Student: How does a binder grip a surface where aromatic rings and prolines, many on loops, lie among positively charged arginines and lysines? That is the problem at this site on an aminopeptidase P family protein from Paraburkholderia.

The target sequence is: MEAAAKQAVGSKYVLESMKYAQRRTWDVVEQLAQRVQPGMLESEATAECKNVLNELGMDRIWHPVLVRFGENTLKTFKQRSDGDPRLKDDDIFFVDLGVVWDQHEGDAGATFVVGHDAEMKACADAAKTVFDEVEHHWRSTRAGGKALYDFAAERAAALGWRLNLDIKGHRVSDFPHAIYKAGNLGDFAECPDAGLWILEIQLAHPTRPFGSFYEDLLV

The starting design, a 92-residue minibinder, is: SLKASEEEIEKMNLNKLLKFYDEIITEAYETPTPSKEVTMDDVFEFWYLYGKLSEREQERILRKAIRLYVIEGKKAQDVLKEMKEEIKEILQ

The predicted pose of the binder on its target:
């Protein structure tokens, strides 16, 4: 598939609407983070996310809500949670939301920590740090998608974390996802254009059974 | 809610059809059924195939999905599978 075809958009696409949809999706993530507390089940946090989505007036989701607690932070969107764990007093969780606003796809995810586990806090912080460094690399060098993920793996390792290369970003557009067959960002040979691609960073602790996730639209 | 009469399904506009179908997809994904497990890739593939349809075909597929679920009582996972196959046949 030609590089231009992998960056195609639908007839409704407007860059400012993509940015708006992304901001509204982040609003949901931020509100949910305030409501998730120790003692909640993963399924209860998922239901609370659906409440926040309705309160903020989403148009619809474009993928099911993902909330991952503890060991489930090592899971990708291709996997199901293991069991229905309860958030512990010292624990880690991430949220991954795909939401439609004004016919445009938002896709946001972040990791949060409850309690005082220093390695969990460092892991959550590292996902955002690696994301920020890759984003800066993209803007300053115009690196292709594959090179961005090679850089991400080097930065994650330098910080003491393993990057999960089973997820390597993807396209977003005006809804529906008609051009979804564009493949992963990490397999894209060209420099990704702004407003079309989600950069996804998932890290794993080298020995403990938890990880972290951060994703945002490249703009 | 996941209830509707045959007449109500026929009268739903596209936005209502999409919102109803979102609930079916969510149930398909959240319900553990080892032999019929729905993955996120299945959800993404549905929207890809759906996006290739004309608006008339989109409405027809969504109405049929809702009827299969509400009127015929099919499991959400089966509805998703059947609609993906029907779209593939339309596109051939």
């Amino acid at each position: 598939m030609e590089a231009a075809a992998k960056q195609a958009v639908g007839s409704k696409y407007v860059l400012e609407s993509m940015k708006y949809a992304q901001r509204r999706t982040w609003d949901v993530v931020e509100q949910l983070a305030q409501r998730v507390q120790p003692g909640m089940l993963e399924s209860e946090a998922t239901a609370e996310c659906k409440n926040v989505l309705n309160e903020l007036g989403m148009d619809r989701i474009w993928h099911p809500v993902l909330v991952r607690f503890g060991e489930n932070t090592l899971k990708t969107f291709k996997q199901r949670s293991d069991g229905d764990p309860r958030l512990k007093d010292d624990d880690i969780f991430f949220v991954d939301l795909g939401v439609v606003w004004d016919q445009h796809e938002g896709d946001a995810g972040a990791t949060f920590v409850v309690g005082h586990d220093a390695e969990m806090k460092a892991c959550a912080d590292a996902a955002k740090t690696v994301f920020d460094e890759v984003e800066h690399h993209w803007r300053s060098t115009r690196a292709g998608g594959k090179a961005l993920y090679d850089f991400a793996a080097e930065r994650a390792a330098a910080l003491g974390w393993r990057l999960n290369l089973d997820i390597k970003g993807h396209r977003v557009s005006d809804f529906p996802h008609a051009i979804y067959k564009a493949g992963n960002l990490g397999d894209f040979a060209e420099c990704p254009d702004a407003g079309l691609w989600i950069l996804e960073i998932q890290l794993a602790h080298p020995t403990r059974p938890f990880g972290s996730f951060y994703e945002d639209l490249l703009v | 809610s996941l209830k509707a009469s045959e007449e109500e399904i026929e009268k739903m506009n596209l936005n209502k059809l999409l919102k109803f179908y979102d609930e079916i997809i969510t149930e398909a994904y959240e319900t553990p059924t080892p032999s019929k497990e729905v993955t996120m890739d299945d959800v993404f593939e549905f929207w890809y195939l759906y996006g290739k349809l004309s608006e008339r075909e989109q409405e027809r597929i969504l109405r049929k999905a809702i009827r299969l679920y509400v009127i015929e009582g099919k499991k959400a996972q089966d509805v998703l599978k059947e609609m993906k196959e029907e779209i593939k046949e339309i596109l051939q």

Tutor: It has to balance burying nonpolar surface against the cost of taking charges out of water. Each mutant of the binder is compared with the current lead, the best design so far. All structures and binding effects here are computed predictions, not experimental measurements.

Student: Take valine in place of Trp47, in the binder's third helix. The tryptophan rests against the target's Phe175.

Tutor: That mutant is predicted to bind far worse than the starting design. The model cannot place it reliably on the target, so there are no new contacts to read. A small, branched valine probably cannot replace the broad face of the indole ring.

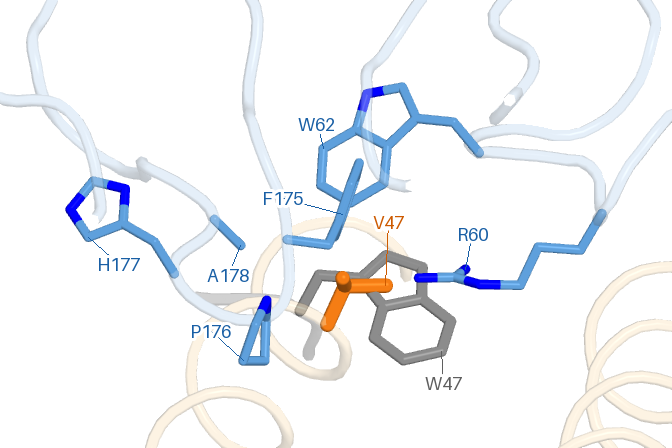
Valine in place of Trp47 near target Phe175 and Pro176, with the old side chain gray, the new one orange and target residues blue. In every panel, a dashed line is a polar contact in that particular model; the discussion ignores those that don't recur across predictions.

Student: What about arginine in place of Tyr29, in the second helix? The tyrosine lies on the target's Pro64 and Leu66 and hydrogen-bonds to Arg68, while its backbone bonds to Arg80.

Tutor: It is inferior by the score. Arginine keeps the contacts with target Pro64 and Arg80 and bonds to the backbone of Phe77, but it loses Leu66 and brings positive charge close to Arg68 and Arg80. The binder's Val38, Met40 and Val43 each lose a contact too. Repulsion and looser packing are plausible causes.

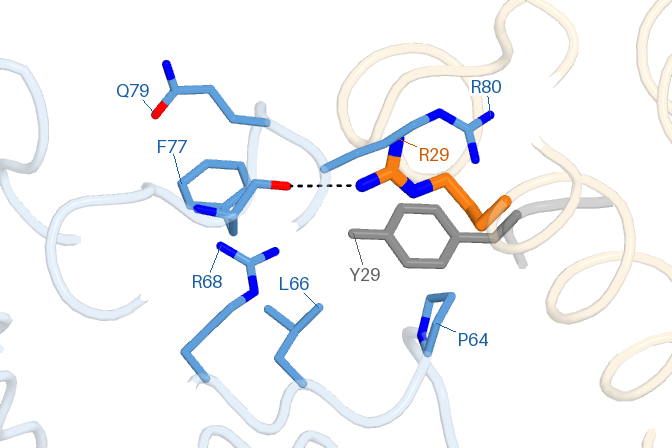
Arginine in place of Tyr29, with target Pro64, Leu66, Arg68 and Arg80.

Student: Suppose the third helix has histidine in place of Asp41 and leucine in place of Phe44. The aspartate only grazes the target, whereas the phenylalanine meets its Trp62, His63, Phe77 and Tyr180.

Tutor: Predicted binding is about the same, and the starting design stays the current lead. His41 hardly engages, Leu44 keeps only target Trp62, and binder Trp47 gains a hydrogen bond to that residue's backbone. A smaller hydrophobic side chain may suffice at 44, although the mutations could offset each other.

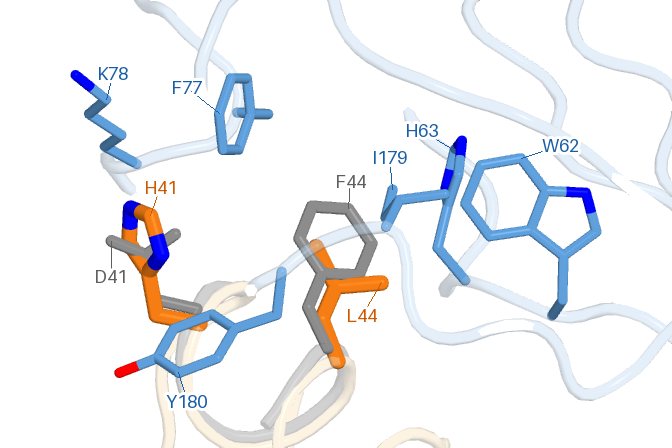
Histidine in place of Asp41 and leucine in place of Phe44, with target Trp62, His63, Phe77 and Tyr180.

Student: And serine in place of Val43, which sits against the target's Pro64 from that same helix?

Tutor: By the model, this mutant is less likely to bind. Serine leaves target Pro64 and just brushes Trp62. Binder Ala28 and Thr39 pick up contacts with target Arg80 and Lys78 respectively, but these apparently do not repay the loss of nonpolar cover on the proline.

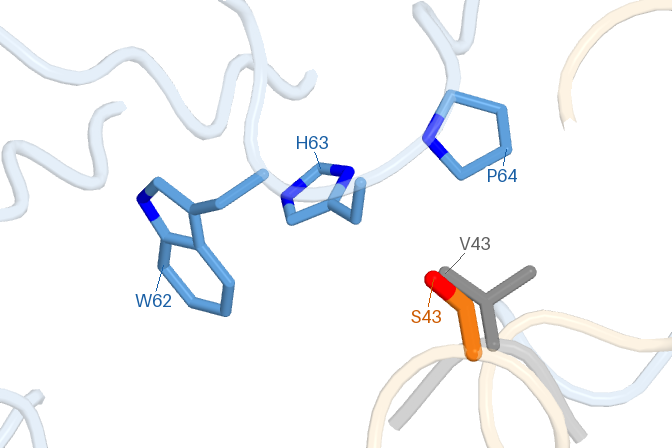
Serine in place of Val43, with target Trp62, His63 and Pro64.

Student: How about valine in place of Leu18 with serine in place of Asp22? Both original residues are in the second helix and lean on the target's Arg60.

Tutor: The pair is predicted to bind better and becomes the current lead. Val18 touches target Phe175 as well as Arg60, while Ser22 scarcely reaches the target. Binder Tyr29 adds packing on target Arg80, and binder Trp47 bonds to the backbone of target Trp62. The fit may be snugger overall, but neither mutation can be credited alone.

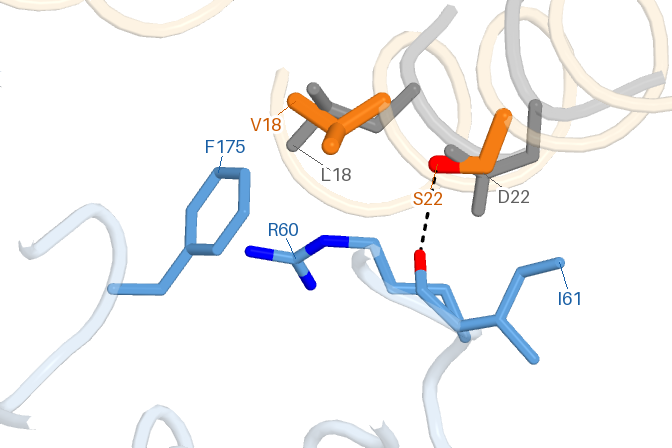
Valine in place of Leu18 and serine in place of Asp22, with target Arg60, Ile61 and Phe175.

Student: What happens with valine in place of the binder's Leu80? It is in the fifth helix and has no lasting contact with the target.

Tutor: This mutant is superior by the score, so the current lead now carries Val18, Ser22 and Val80. The new valine makes no lasting target contact either, though binder Pro32 now settles against target Arg80. An indirect shift in the fold is possible, but the contacts at the mutated position do not explain the gain.

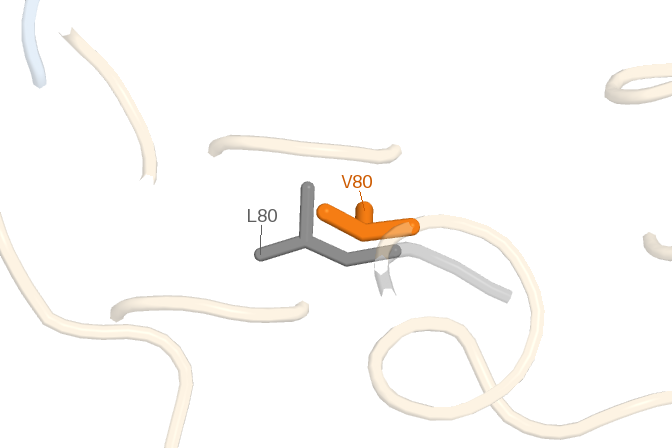
Valine in place of Leu80, with no target residue close enough to draw.

Student: Consider alanine in place of Thr39 and aspartate in place of Phe44. The threonine, in a loop, skims target Arg80, and the phenylalanine now lies on target Trp62, His63 and Phe77.

Tutor: The model makes binding far less likely and finds no trustworthy arrangement for the complex. Burying a carboxylate among aromatic rings is probably costly, although the alanine may contribute.

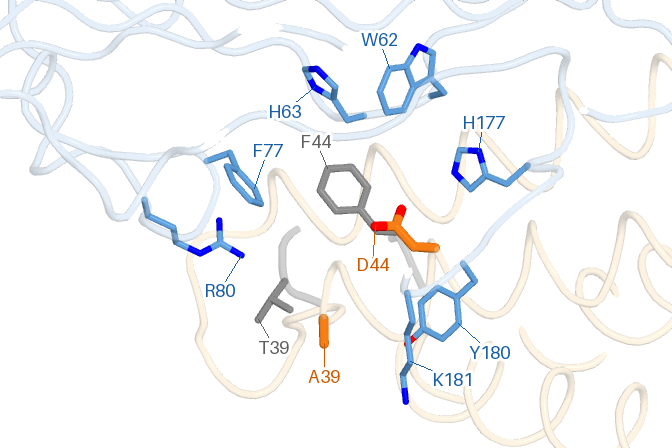
Alanine in place of Thr39 and aspartate in place of Phe44, with target Trp62, His63, Phe77 and Arg80.

Student: Binder Gly51, in the third helix, makes only glancing contact with target Pro176. What does leucine in place of Gly51 do?

Tutor: The mutant is far inferior by the score. Leucine does reach the target's Pro176, His177 and Ala178, so the contacts alone do not explain the result. Perhaps glycine leaves room for this loop, and a bulky side chain strains the fit.

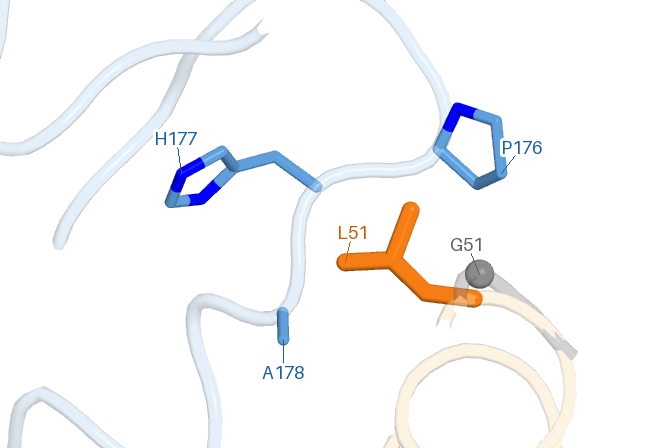
Leucine in place of Gly51, with target Pro176, His177 and Ala178.

Student: And leucine in place of Met40? From the third helix, the methionine spans the target's His63, Pro64, Leu66 and Phe77.

Tutor: It is predicted to bind worse. Leucine loses target His63 while keeping the others. Both side chains are hydrophobic, so shape is the likely issue: methionine is longer, unbranched and more flexible.

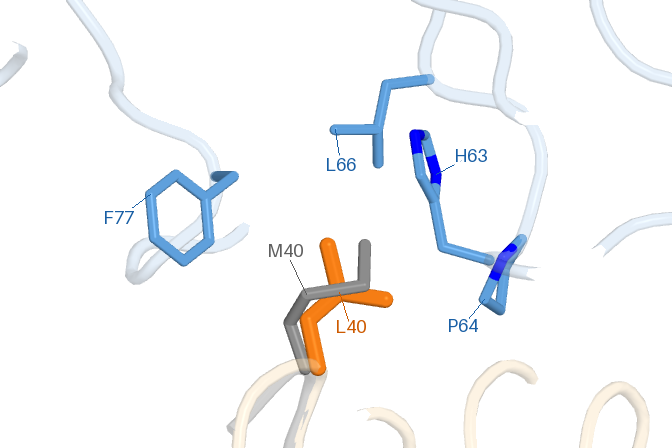
Leucine in place of Met40, with target His63, Pro64, Leu66 and Phe77.

Student: What of phenylalanine in place of Tyr29, together with serine in place of Phe44? In the current lead, the tyrosine touches target Pro64, Leu66 and Arg80, and Phe44 touches target Trp62, His63 and Phe77.

Tutor: That combination is far less likely to bind, by the model. Phe29 holds target Pro64 and Leu66 and the backbone bond to Arg80, but stops packing against that arginine. Ser44 trades the aromatic cluster for target Tyr180. Binder Val38 loses its bond to target Arg80, while binder Tyr48 gains target Ile179. Lost hydrophobic bulk at 44 is a reasonable suspect, though the missing tyrosine hydroxyl may matter too.

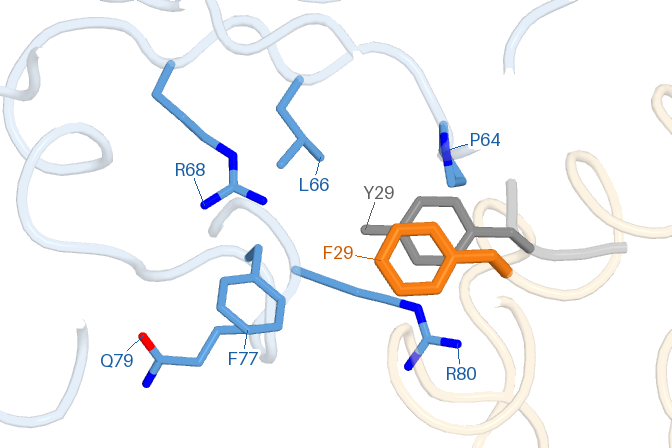
Phenylalanine in place of Tyr29, with target Pro64, Leu66, Arg68 and Arg80.

Student: How does leucine in place of Phe44 fare by itself, at that same aromatic cluster?

Tutor: It is roughly level by the score and is not carried forward. Leucine contacts target Trp62 and Tyr180. With the aspartate and serine mutants in mind, this suggests that nonpolar bulk matters more here than an aromatic ring.

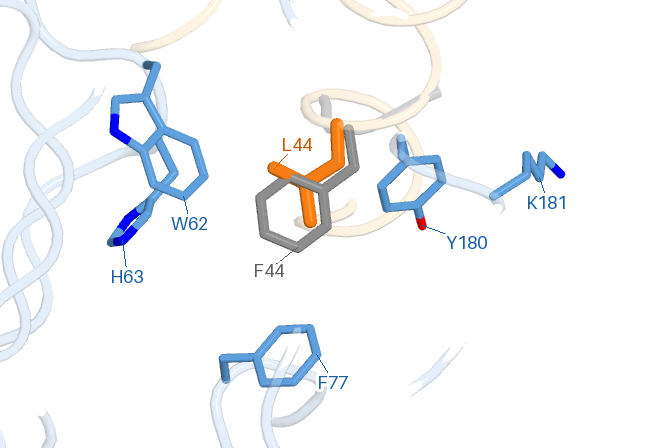
Leucine in place of Phe44, with target Trp62, His63, Phe77 and Tyr180.

Student: Take asparagine in place of Met40 and serine in place of Lys75. The methionine covers the patch around target Pro64, while the lysine, in a loop, has no persistent target partner.

Tutor: Predicted binding is worse. Asn40 hydrogen-bonds to the backbone of target Phe77 but gives up the methionine's packing, and Ser75 finds no partner either. The lost packing is the likelier cause, though the two changes are not separated.

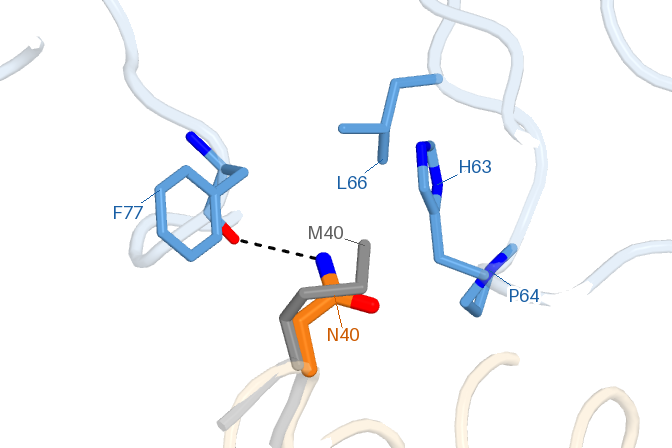
Asparagine in place of Met40, with target His63, Pro64, Leu66 and Phe77.

Student: What if aspartate in place of Tyr48 accompanies leucine in place of Gly51? This third-helix tyrosine lies along target Ala178, Tyr180 and Lys181, and the glycine grazes Pro176.

Tutor: The mutant is predicted to bind far worse. Asp48 only brushes target Ala178 and Lys181, and Leu51 presses on target Pro176. Since that leucine alone brings a large predicted loss, the aspartate's share is unknown.

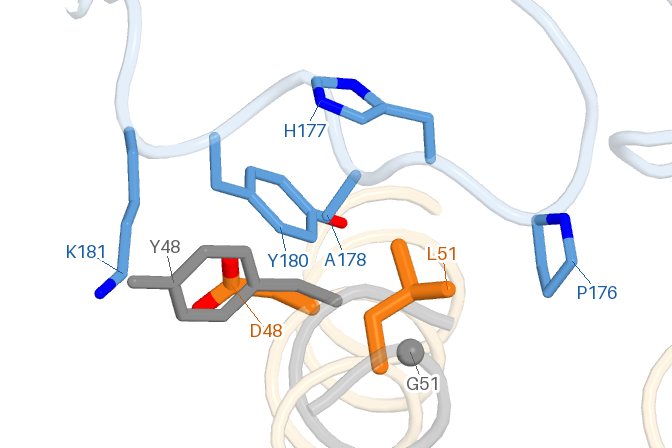
Aspartate in place of Tyr48 and leucine in place of Gly51, with target Pro176, Ala178, Tyr180 and Lys181.

Student: In the second helix, how about aspartate in place of Lys19 and arginine in place of Thr26? The lysine skirts target Met58, Asp59 and Arg60, and the threonine rests on Ile61.

Tutor: By the score, this is far inferior. Asp19 forms a salt bridge with target Arg60, which binder Ser22 now touches too. Arg26 keeps target Ile61 but also lies against the positive Lys50. That repulsion may outweigh the new bridge, although neither mutation appears alone.

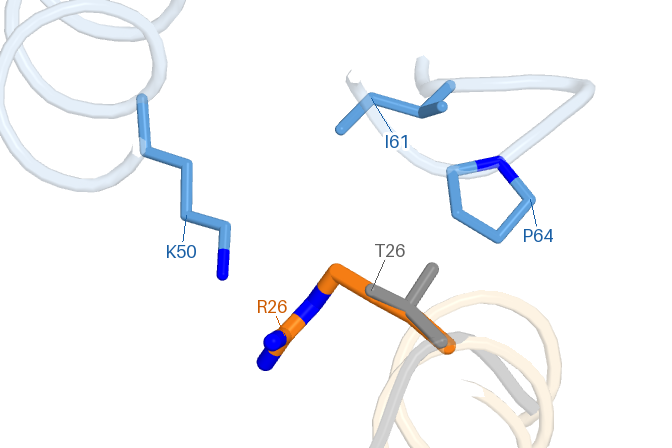
Arginine in place of Thr26, with target Lys50, Ile61 and Pro64.

Student: And aspartate in place of Tyr50, whose ring meets target Pro176 from the third helix?

Tutor: Binding becomes far less likely, by the model. Aspartate leaves target Pro176 and hydrogen-bonds to the backbone of His177. Binder Thr26 and Trp47 gain packing on target Pro64 and Trp62 respectively. Aromatic rings pair well with proline, and a small charged group is probably a poor substitute.

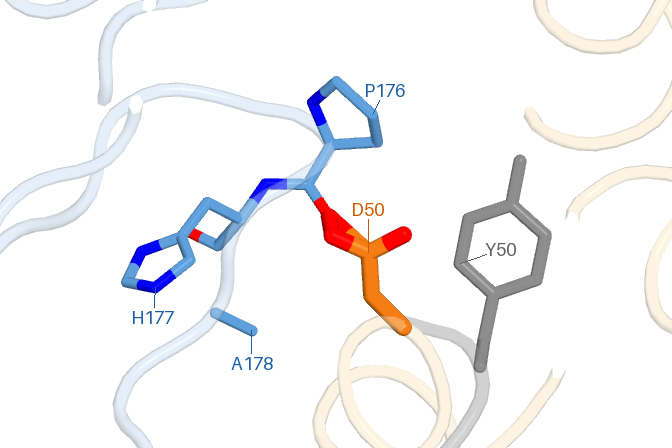
Aspartate in place of Tyr50, with target Pro176, His177 and Ala178.

Student: Suppose we have lysine in place of Glu30 and methionine in place of Val43. The second-helix glutamate forms a salt bridge with target Lys50, and the valine touches Pro64.

Tutor: Together they are predicted to bind far worse. Lys30 has no stable target contact, Met43 still meets target Pro64, and binder Glu23 takes over the bridge to target Lys50. The charge reversal may be responsible, but so may the extra bulk at 43.

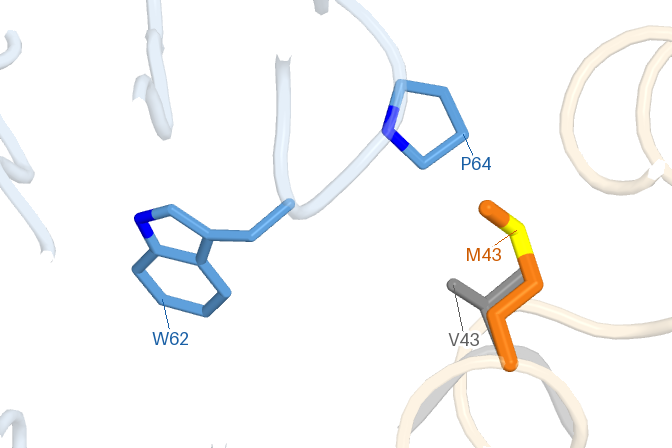
Methionine in place of Val43, with target Trp62 and Pro64.

Student: What about glutamate in place of Val18 with aspartate in place of Met40? The valine touches target Arg60 and Phe175, and the methionine spans His63, Pro64, Leu66 and Phe77.

Tutor: That mutant is far inferior by the score. Glu18 keeps both partners and adds a salt bridge to target Arg60, whereas Asp40 retains only target Phe77. A short, charged side chain on a largely nonpolar patch is the probable cost, though the glutamate cannot be cleared.

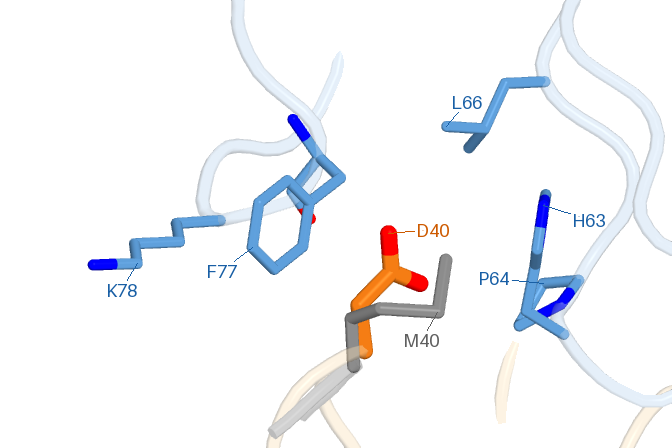
Aspartate in place of Met40, with target His63, Pro64, Leu66 and Phe77.

Student: And valine in place of Met40, on that same patch?

Tutor: The model rates it less likely to bind. Valine touches target Pro64 and Phe77 but misses His63 and Leu66. Every replacement at 40 loses target His63, which suggests that methionine's reach matters.

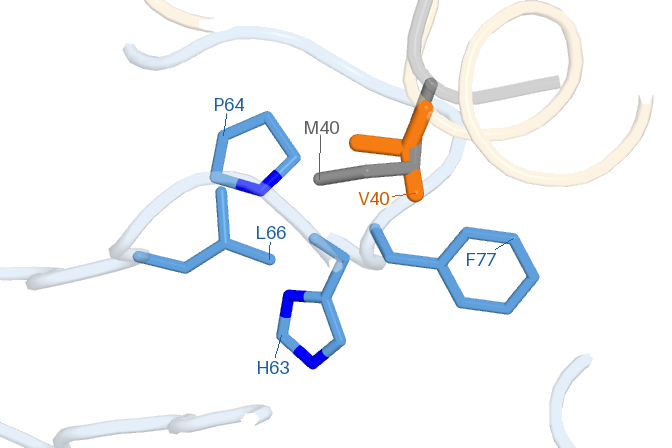
Valine in place of Met40, with target His63, Pro64, Leu66 and Phe77.

Student: Which design comes out best overall?

Tutor: The one with valine in place of Leu18, serine in place of Asp22 and valine in place of Leu80. It is predicted to bind far better than the start, and its interface is modelled with confidence.

Its sequence is: SLKASEEEIEKMNLNKLVKFYSEIITEAYETPTPSKEVTMDDVFEFWYLYGKLSEREQERILRKAIRLYVIEGKKAQDVVKEMKEEIKEILQ

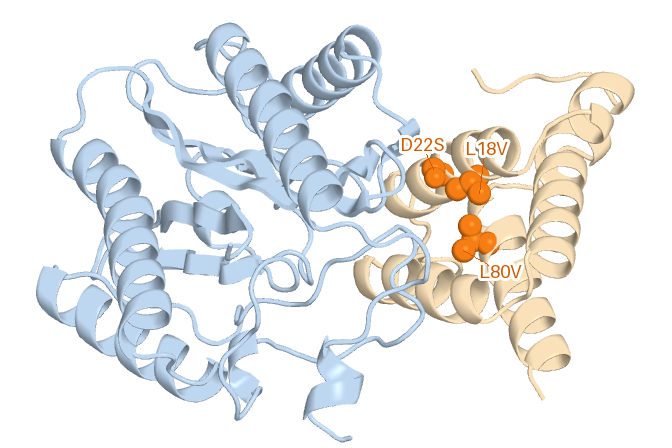
The whole final complex, with the target pale blue, the binder pale orange and the side chains that differ from the start as orange spheres.

Student: So what does this target want from a binder?

Tutor: The predictions favor a largely nonpolar face on the third helix. That means long, flexible Met40 across target His63, Pro64, Leu66 and Phe77, with Val43 beside it and phenylalanine or leucine at 44 against target Trp62. Binder Trp47 and Tyr50 supply broad rings for target Phe175 and Pro176, and Gly51 seems to leave that loop room. Binder Tyr48 covers the area around target Tyr180, though its own contribution is not isolated.

On the second helix, they favor Tyr29 over target Pro64 and Leu66, and Val18 paired with Ser22 near target Arg60. The binder's acidic Glu30, Glu37 and Asp41 meet the target's Lys50, Arg80 and Lys78 respectively. Away from the interface, binder Val80 is preferred for unclear reasons.

They argue against positive charge facing the target's lysines and arginines, small or polar replacements on the nonpolar face, and bulk at 51. An added hydrogen bond or salt bridge should not be expected to make up for lost hydrophobic packing.